Mutational analysis of a minibinder against a Burkholderiaceae NUDIX hydrolase

The target was a NUDIX hydrolase from a Burkholderiaceae bacterium: MPKSVSCGVIVRRAVGELLLGHATGSNYWDIPKGVRDAGETSIAAALRELREEAGIALRDDQLLDLGLHKYLPRKDLHLFALDPPEPTLDINACSCSTHYTPRYGGRELPEVDAYRWSSRLQVPELCGKNMVRVLMSLDW

The starting design was an 83-residue minibinder: MPYYLFDDILARYLAFIARLLRRGRRRYSYDELKRYLYRRLPGFFAGMSRRQANRLIDRYIDEVENQFSDEELLELARRRRRR

Folding the sequences together gives this model.
């Protein structure tokens, strides 16, 4: 029985500094990630989500596979990291191409509405508890 | 702005679990949960593609599961049955 897998990229500008996006209307920041489609490899899903949620295009050979991790009770997380870090990455060029329409709001909103760099020490203050557990268990 | 849909998603999630408990089940797949939530909020997803709706459901499941453990969700669902 296949388990659902979310696939994401730890985009780094420097060791210990990763890109987070703010989920529109939430209190949480998150790495670019999303659920793998049927028949999609994890690395393809991670690259697709990064393009969709952050507007960043990377190649397979720029990613280090950090493996599959327990994440949520019914969903695992497959993580990749940009290696080496890319210090010239311009956060102001990030954009989200996926949108949704709020129930009572008539206008579309992007799924991700802000971007930031985060140090390792800031992760526990910014991300949800299960993402914190996974990220803090890894070297990046 | 807080998630205005979050309370609706949580209520449906708990109803799903309460339903499982009445059938003597405690285990469920991610896909079972998603299908249930999709069917129980049809007015909200009107005008969305299946893909857009699935992405939104994924986001809200993450929010629920980041706030509540499985044990907490089971306990909340049991309380709904006892009222």
């Amino acid at each position: 029985m296949p388990k659902s897998v979310s696939c994401g990229v730890i985009v780094r500008r420097a060791v210990g500094e990763l890109l987070l996006g703010h989920a529109t209307g939430s209190n949480y920041w998150d790495i670019p990630k999303g659920v793998r489609d049927a028949g999609e490899t994890s690395i393809a899903a991670a690259l697709r989500e990064l393009r969709e949620e952050a507007g960043i295009a990377l190649r397979d050979d720029q990613l280090l596979d950090l493996g599959l991790h327990k994440y949520l009770p019914r969903k695992d997380l497959h993580l990749f990291a940009l290696d080496p870090p890319e210090p010239t990455l311009d956060i102001n060029a990030c954009s989200c191409s996926t949108h949704y329409t709020p129930r009572y709001g008539g206008r579309e909103l992007p799924e991700v509405d802000a971007y930031r760099w985060s140090s390792r020490l800031q992760v526990p203050e910014l991300c949800g508890k299960n993402m914190v557990r996974v990220l803090m268990s890894l070297d990046w | 702005m807080p998630y205005y849909l979050f309370d609706d998603i949580l209520a449906r999630y708990l109803a799903f679990i309460a339903r499982l408990l009445r059938r003597g089940r405690r285990r469920y797949s991610y896909d079972e949960l998603k299908r249930y939530l999709y069917r129980r909020l049809p007015g909200f997803f009107a005008g969305m593609s299946r893909r857009q709706a699935n992405r939104l459901i994924d986001r809200y499941i993450d929010e629920v599961e980041n706030q509540f453990s499985d044990e907490e969700l089971l306990e909340l669902a049991r309380r709904r049955r006892r009222r």

In the starting complex, the binder's fourth helix ran from an acidic cluster on the target (Glu49, Glu52, Glu53 and Glu111) to a basic patch around target Arg74 and Lys75. Other binder residues reached the target loop carrying Arg103. All structures and effects on binding were computed, and none was tested experimentally. Each candidate added mutations to the working design, meaning the best design up to that point. Residues below belong to the binder unless assigned to the target.

(1) The first candidate combined Tyr4→Phe and Glu65→Lys. Tyr4 had no stable contact, whereas Glu65 formed a salt bridge with target Arg74 and also met target Leu72, Pro73 and Asn130. The candidate was predicted to be a far weaker binder than the starting design and was discarded. It could not be placed reliably on the target, plausibly because lysine removed a negative charge that suited the basic patch.

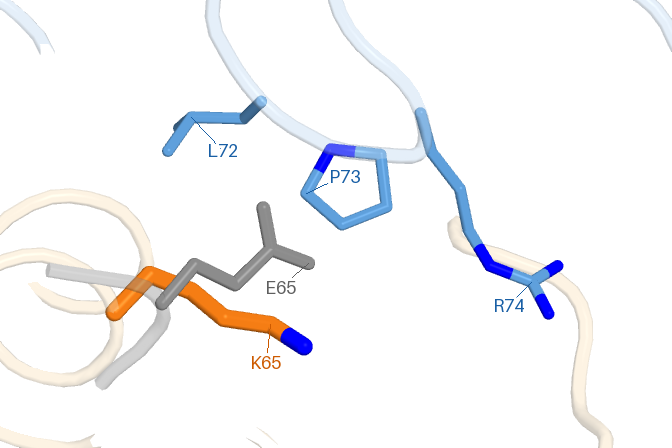
Glu65→Lys is shown with the old side chain in gray, the new one in orange, and target Leu72, Pro73 and Arg74 in blue. Only one of the repeated predictions is pictured each time, with dashes for its possible hydrogen bonds; the discussion ignores those that don't recur across predictions.

(2) Glu65→Arg and Asp70→Glu altered two residues that each lay against target Pro73 and paired with target Arg74. Predicted engagement was severely impaired, and the starting design was retained. No dependable binding mode emerged. Charge reversal at position 65 seemed a likelier cause than the conservative change at position 70, although the two were not separated.

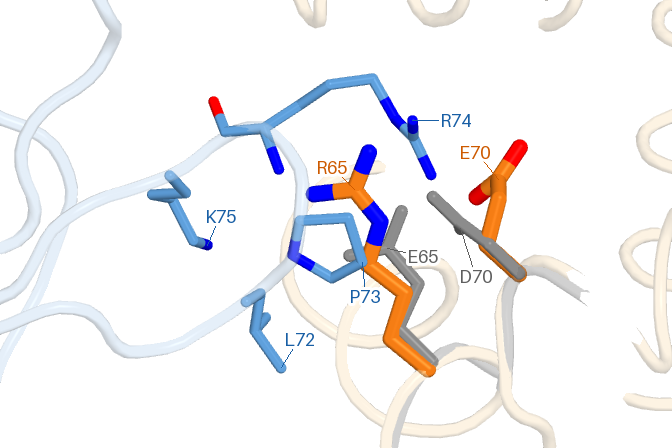
Glu65→Arg and Asp70→Glu are overlaid on the earlier complex beside target Pro73, Arg74 and Lys75.

(3) Arg59→His accompanied Glu65→Leu. Arg59 had touched target Ala23 and hydrogen-bonded to the backbone of target Thr24, while Glu65 paired with target Arg74. The prediction was a large loss in affinity, and neither mutation was kept. The binder's placement was again uncertain, suggesting that even a neutral residue at position 65 might be costly, though His59 could have contributed.

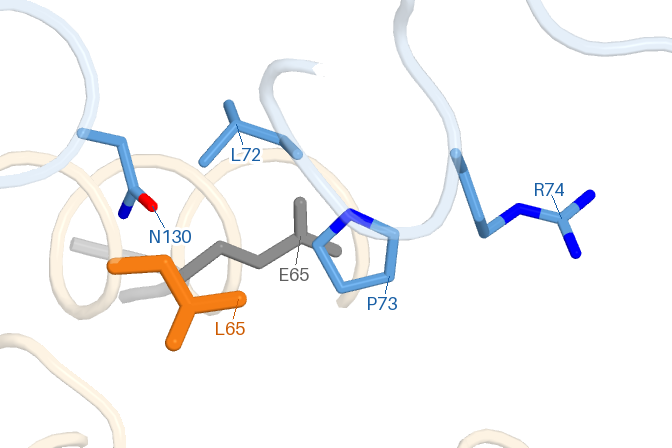
Glu65→Leu is shown near target Leu72, Pro73, Arg74 and Asn130.

(4) Leu5→Tyr changed a loop residue with no lasting contact, and Asn66→Glu changed one hydrogen-bonded to target Asn130. With these mutations, predicted affinity rose, and the candidate became the working design. Tyr5 lay against target Arg103 and hydrogen-bonded to its backbone. Glu66 met target Gly128 and Asn130 and bonded to the backbone of target Lys129, at the start of a helix, where carboxylates are often favored. Either attachment could have explained the gain.

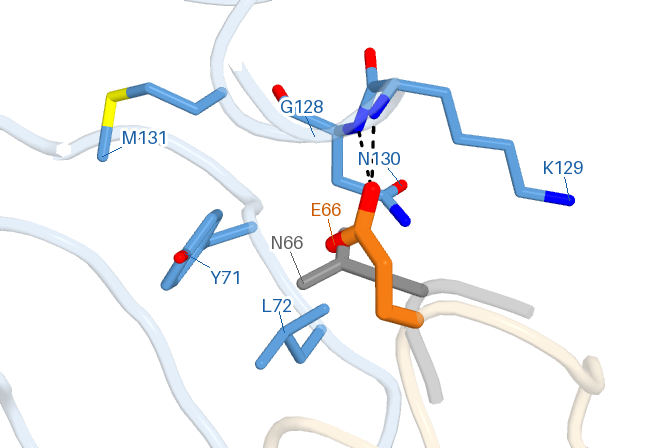
Asn66→Glu is shown near target Gly128, Lys129 and Asn130.

(5) Leu56→Glu and Arg59→Asn replaced a leucine resting on target Tyr100 and the arginine bonded to target Thr24. All told, the candidate was predicted to bind far more weakly and was rejected. No reliable complex was obtained. Putting a charge into a hydrophobic contact, shortening the reach of position 59, or both may have been responsible.

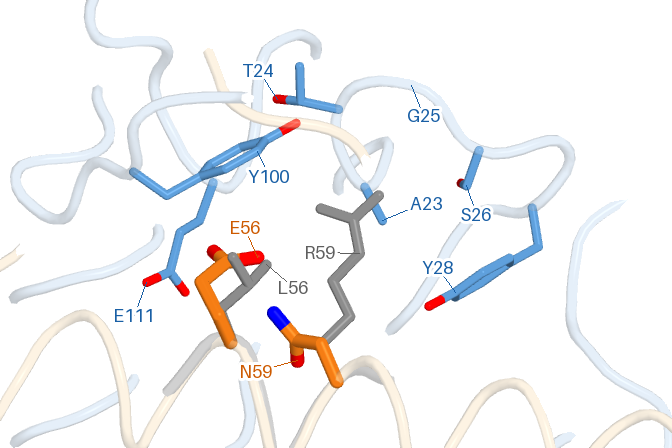
Leu56→Glu and Arg59→Asn are overlaid on the earlier complex beside target Ala23, Thr24 and Tyr100.

(6) Tyr4→Asn and Tyr30→His came next. Tyr4 now contacted target Tyr104, while Tyr30 sat against target Ser4, Arg74 and Lys75 and hydrogen-bonded to the last. According to the prediction, the pair made the binder far better at holding the target, and both were carried forward. Asn4 only grazed target Arg103, and His30 kept the packing without the hydrogen bond, so local contacts did not explain the gain. The binder may have settled differently, since Tyr5, Tyr13 and Gln52 gained hydrogen bonds to target Thr101, Arg74 and His99, respectively, while some other contacts lapsed.

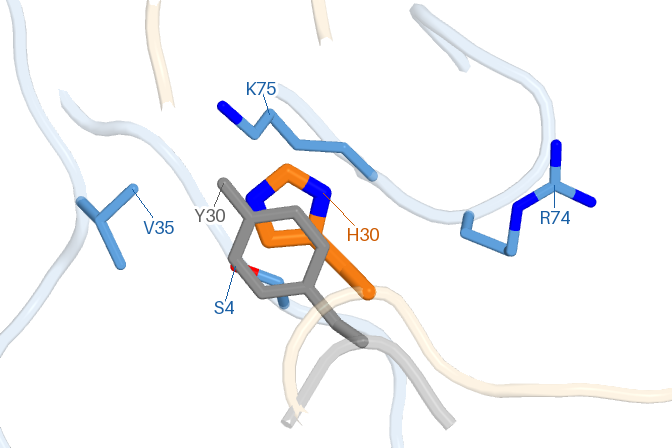
Tyr30→His is shown near target Ser4, Val35, Arg74 and Lys75.

(7) Phe44→Leu and Gly47→Arg both lay in the third helix, where Phe44 no longer made a stable contact and Gly47 brushed target Thr101. The candidate was the stronger binder in the prediction and became the working design. Leu44 remained unengaged, but Arg47 packed against target Thr101 and made hydrogen bonds to it and to the backbone of target Arg103. A closer hold on this loop probably outweighed repulsion between the arginines, although a contribution from Leu44 was not excluded.

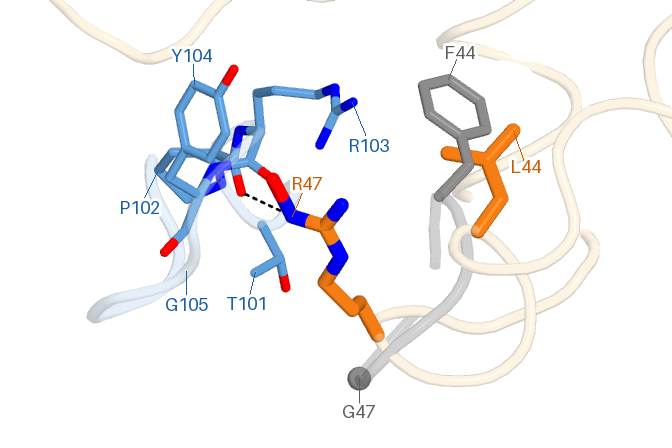
Phe44→Leu and Gly47→Arg are shown beside the target loop from Thr101 to Gly105.

(8) Tyr3→Pro and Ser29→Thr affected loop residues. Tyr3 by then had no steady partner, and Ser29 skimmed target Met1 and Arg74. Engagement was predicted to be preserved, and the working design stood. Pro3 reached target Arg103 and Thr29 grazed target Arg74, contacts that were apparently too peripheral to matter.

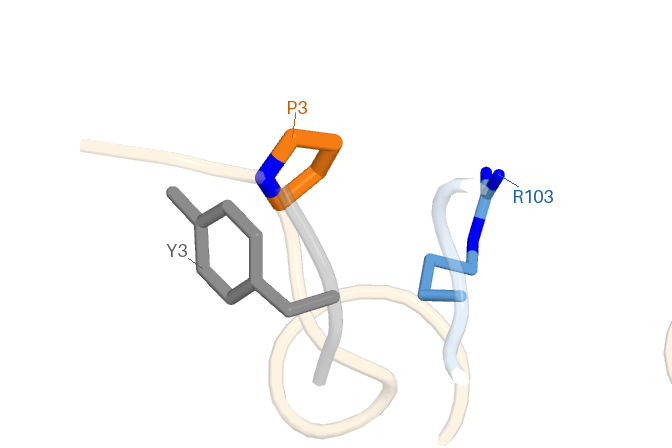
Tyr3→Pro is shown near target Arg103, with the old binder overlaid on the new complex.

(9) Met48→His and Arg51→Leu replaced a methionine lying on target Thr101 and an arginine that paired with target Glu52 close to target Arg48. The computed result was a loss in affinity, so both were dropped. His48 contacted target Tyr100 and bonded to the backbone of target Thr101, whereas Leu51 found no partner. Tyr5, Arg47 and Gln52 lost hydrogen bonds to target Arg103, Thr101 and Glu108, respectively, so a broader loosening along that loop may have caused the decline.

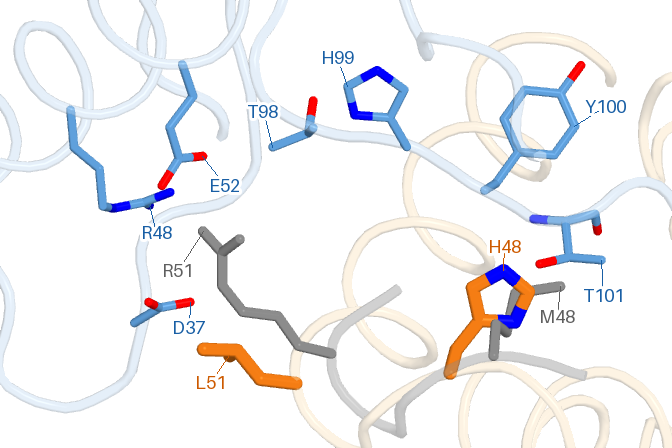
Met48→His and Arg51→Leu are shown near target Arg48, Glu52, Tyr100 and Thr101.

(10) Arg25→Lys was paired with Tyr28→Ala. Arg25 had no stable contact, while binder Tyr28 lay against target Arg74 and hydrogen-bonded to it. With these mutations, predicted affinity fell, and neither was adopted. Lys25 stayed unengaged, and Ala28 held target Arg74 only through a backbone hydrogen bond. Loss of the aromatic ring, a good packing partner for arginine, was the likelier cause.

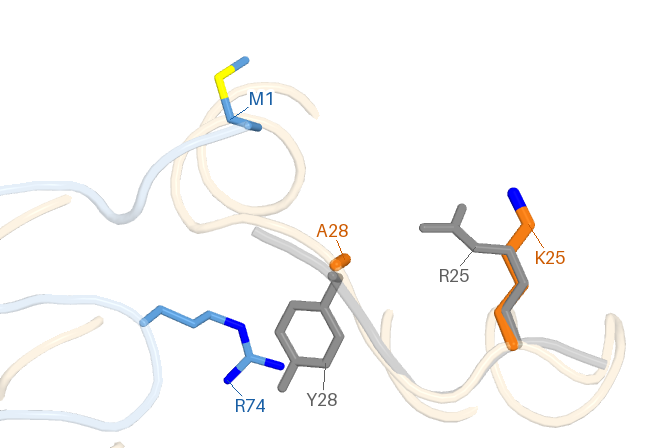
Arg25→Lys and Tyr28→Ala are shown with target Met1 and Arg74.

(11) Tyr3→Pro, at an unengaged position, was combined with Glu63→His. Glu63 had both packed against and hydrogen-bonded to target Tyr28. Overall, the candidate was predicted to bind about as well as the working design and did not replace it. Pro3 made no lasting contact, and His63 kept only the packing, suggesting that the hydrogen bond was dispensable.

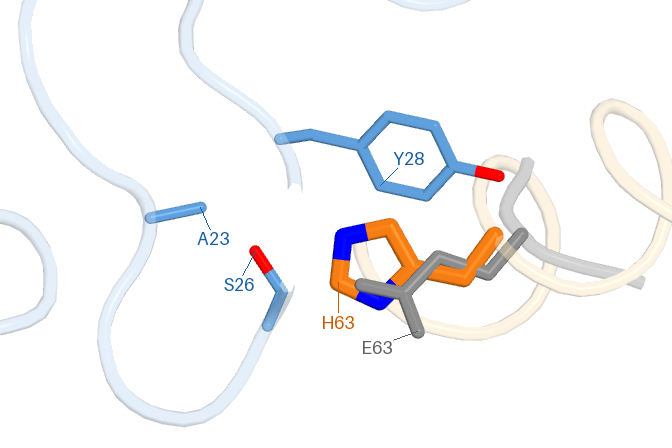
Glu63→His is shown near target Ala23, Ser26 and Tyr28.

(12) Asp8→Val and Arg25→Glu changed a salt-bridge partner of target Arg103 and a residue outside the interface. In the prediction, the binder was little better or worse at holding the target, and the working design was kept. Val8 still touched target Arg103, and Glu25 remained free. The salt bridge probably added little, as is common for ion pairs accessible to water.

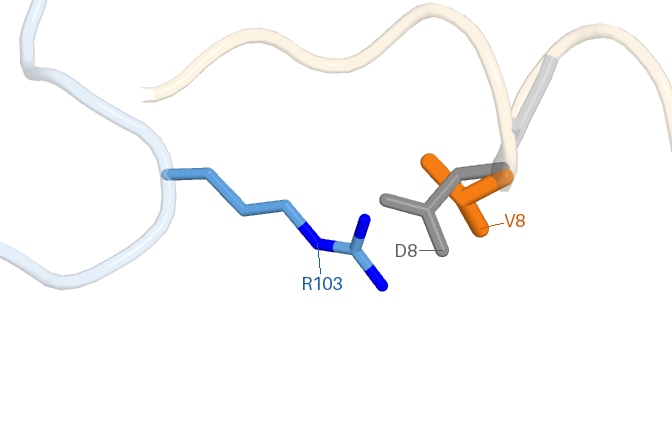
Asp8→Val is shown beside target Arg103.

(13) Pro2→Phe and Arg51→Asn replaced an unengaged proline and the arginine paired with target Glu52. The modeled candidate was neither clearly stronger nor weaker and was set aside. Phe2 brushed target Arg103 and Tyr104, while Asn51 had no steady contact. The Arg51 salt bridge thus appeared expendable, perhaps because repulsion from target Arg48 offset it.

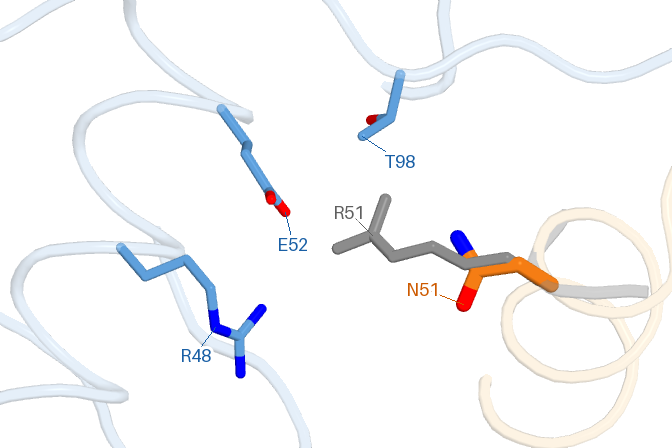
Arg51→Asn is shown near target Arg48, Glu52 and Thr98.

(14) Tyr3→Phe was combined with Glu65→Lys. Tyr3 lacked a stable partner, whereas Glu65 still contacted target Pro73 and paired with target Arg74. Engagement was predicted to be greatly impaired, and the candidate was discarded. It had no well-defined placement. Every candidate lacking Glu65 had behaved this way regardless of the accompanying mutation, which strongly implicated the lost carboxylate.

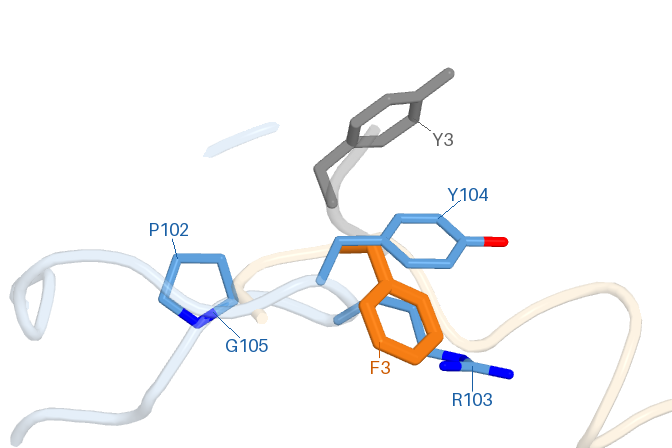
Tyr3→Phe is overlaid on the earlier complex beside target Pro102, Arg103 and Tyr104.

(15) Tyr3→Phe and Arg47→Leu changed the same free tyrosine and the arginine bonded to target Thr101 and Arg103. The prediction indicated no real difference, and the working design stood. Phe3 touched target Pro102. Leu47 lost the bond to target Arg103 but kept the packing and backbone hydrogen bond with target Thr101, suggesting that position 47 did not require a charge. The tolerance of Phe3 here also pointed to Lys65 as the cause of the preceding loss.

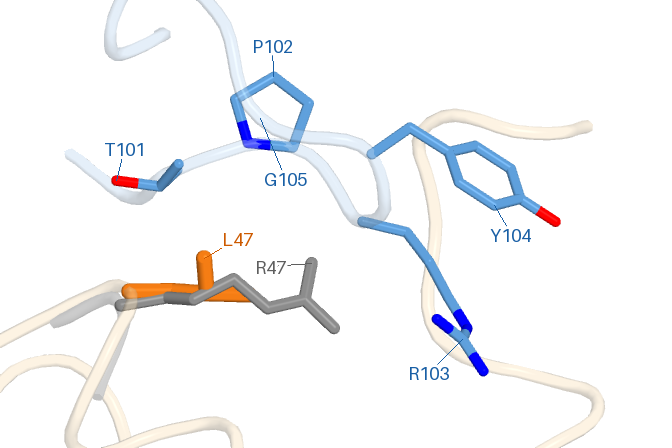
Arg47→Leu is shown beside the target loop from Thr101 to Gly105.

(16) Met48→Asn and Glu66→Asp altered residues contacting target Thr101 and target Gly128 through Asn130, respectively. Predicted affinity stayed about where it was, and neither mutation was retained. Asn48 touched target Tyr100 and bonded to the backbone of target Thr101. Asp66 preserved most contacts of the glutamate, so either acid seemed to suit this helix end.

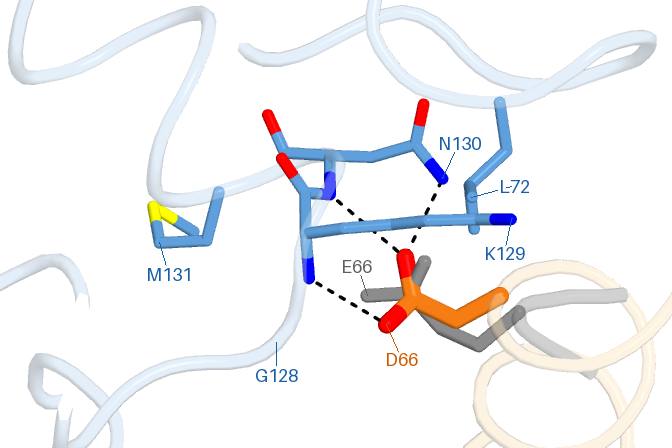
Glu66→Asp is shown near target Gly128, Lys129 and Asn130.

The best design overall was candidate 7, which was predicted to bind far more strongly than the starting design. It carried Tyr4→Asn, Leu5→Tyr, Tyr30→His, Phe44→Leu, Gly47→Arg and Asn66→Glu.

Its sequence was: MPYNYFDDILARYLAFIARLLRRGRRRYSHDELKRYLYRRLPGLFARMSRRQANRLIDRYIDEVEEQFSDEELLELARRRRRR

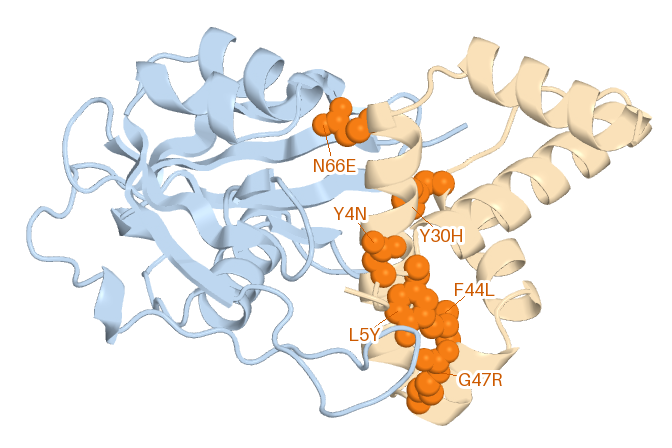
The final complex is shown with the target in pale blue, the binder in pale orange and the mutated side chains as orange spheres.

Around target Arg74, the predictions favored acidic and aromatic partners, above all Glu65 and probably binder Tyr28, with Asp70 alongside. They also favored keeping hydrophobic Leu56 against target Tyr100 and the long Arg59 within reach of target Thr24. Arg55 paired with the target's acidic cluster but was never varied. Predicted gains came from pairs of mutations: tyrosine at position 5 with an acid at 66, Asn4 with His30, and Leu44 with a side chain at 47 large enough to pack against target Thr101. Each gain coincided with new backbone hydrogen bonds along the target loop from His99 to Arg103. Positions 2, 3, 8, 25, 29 and 63 tolerated the changes tried in otherwise neutral candidates, and positions 48 and 51 each accepted asparagine. The predictions disfavored basic or hydrophobic residues at position 65, Glu56 with Asn59, His48 with Leu51, and probably removal of the ring at position 28.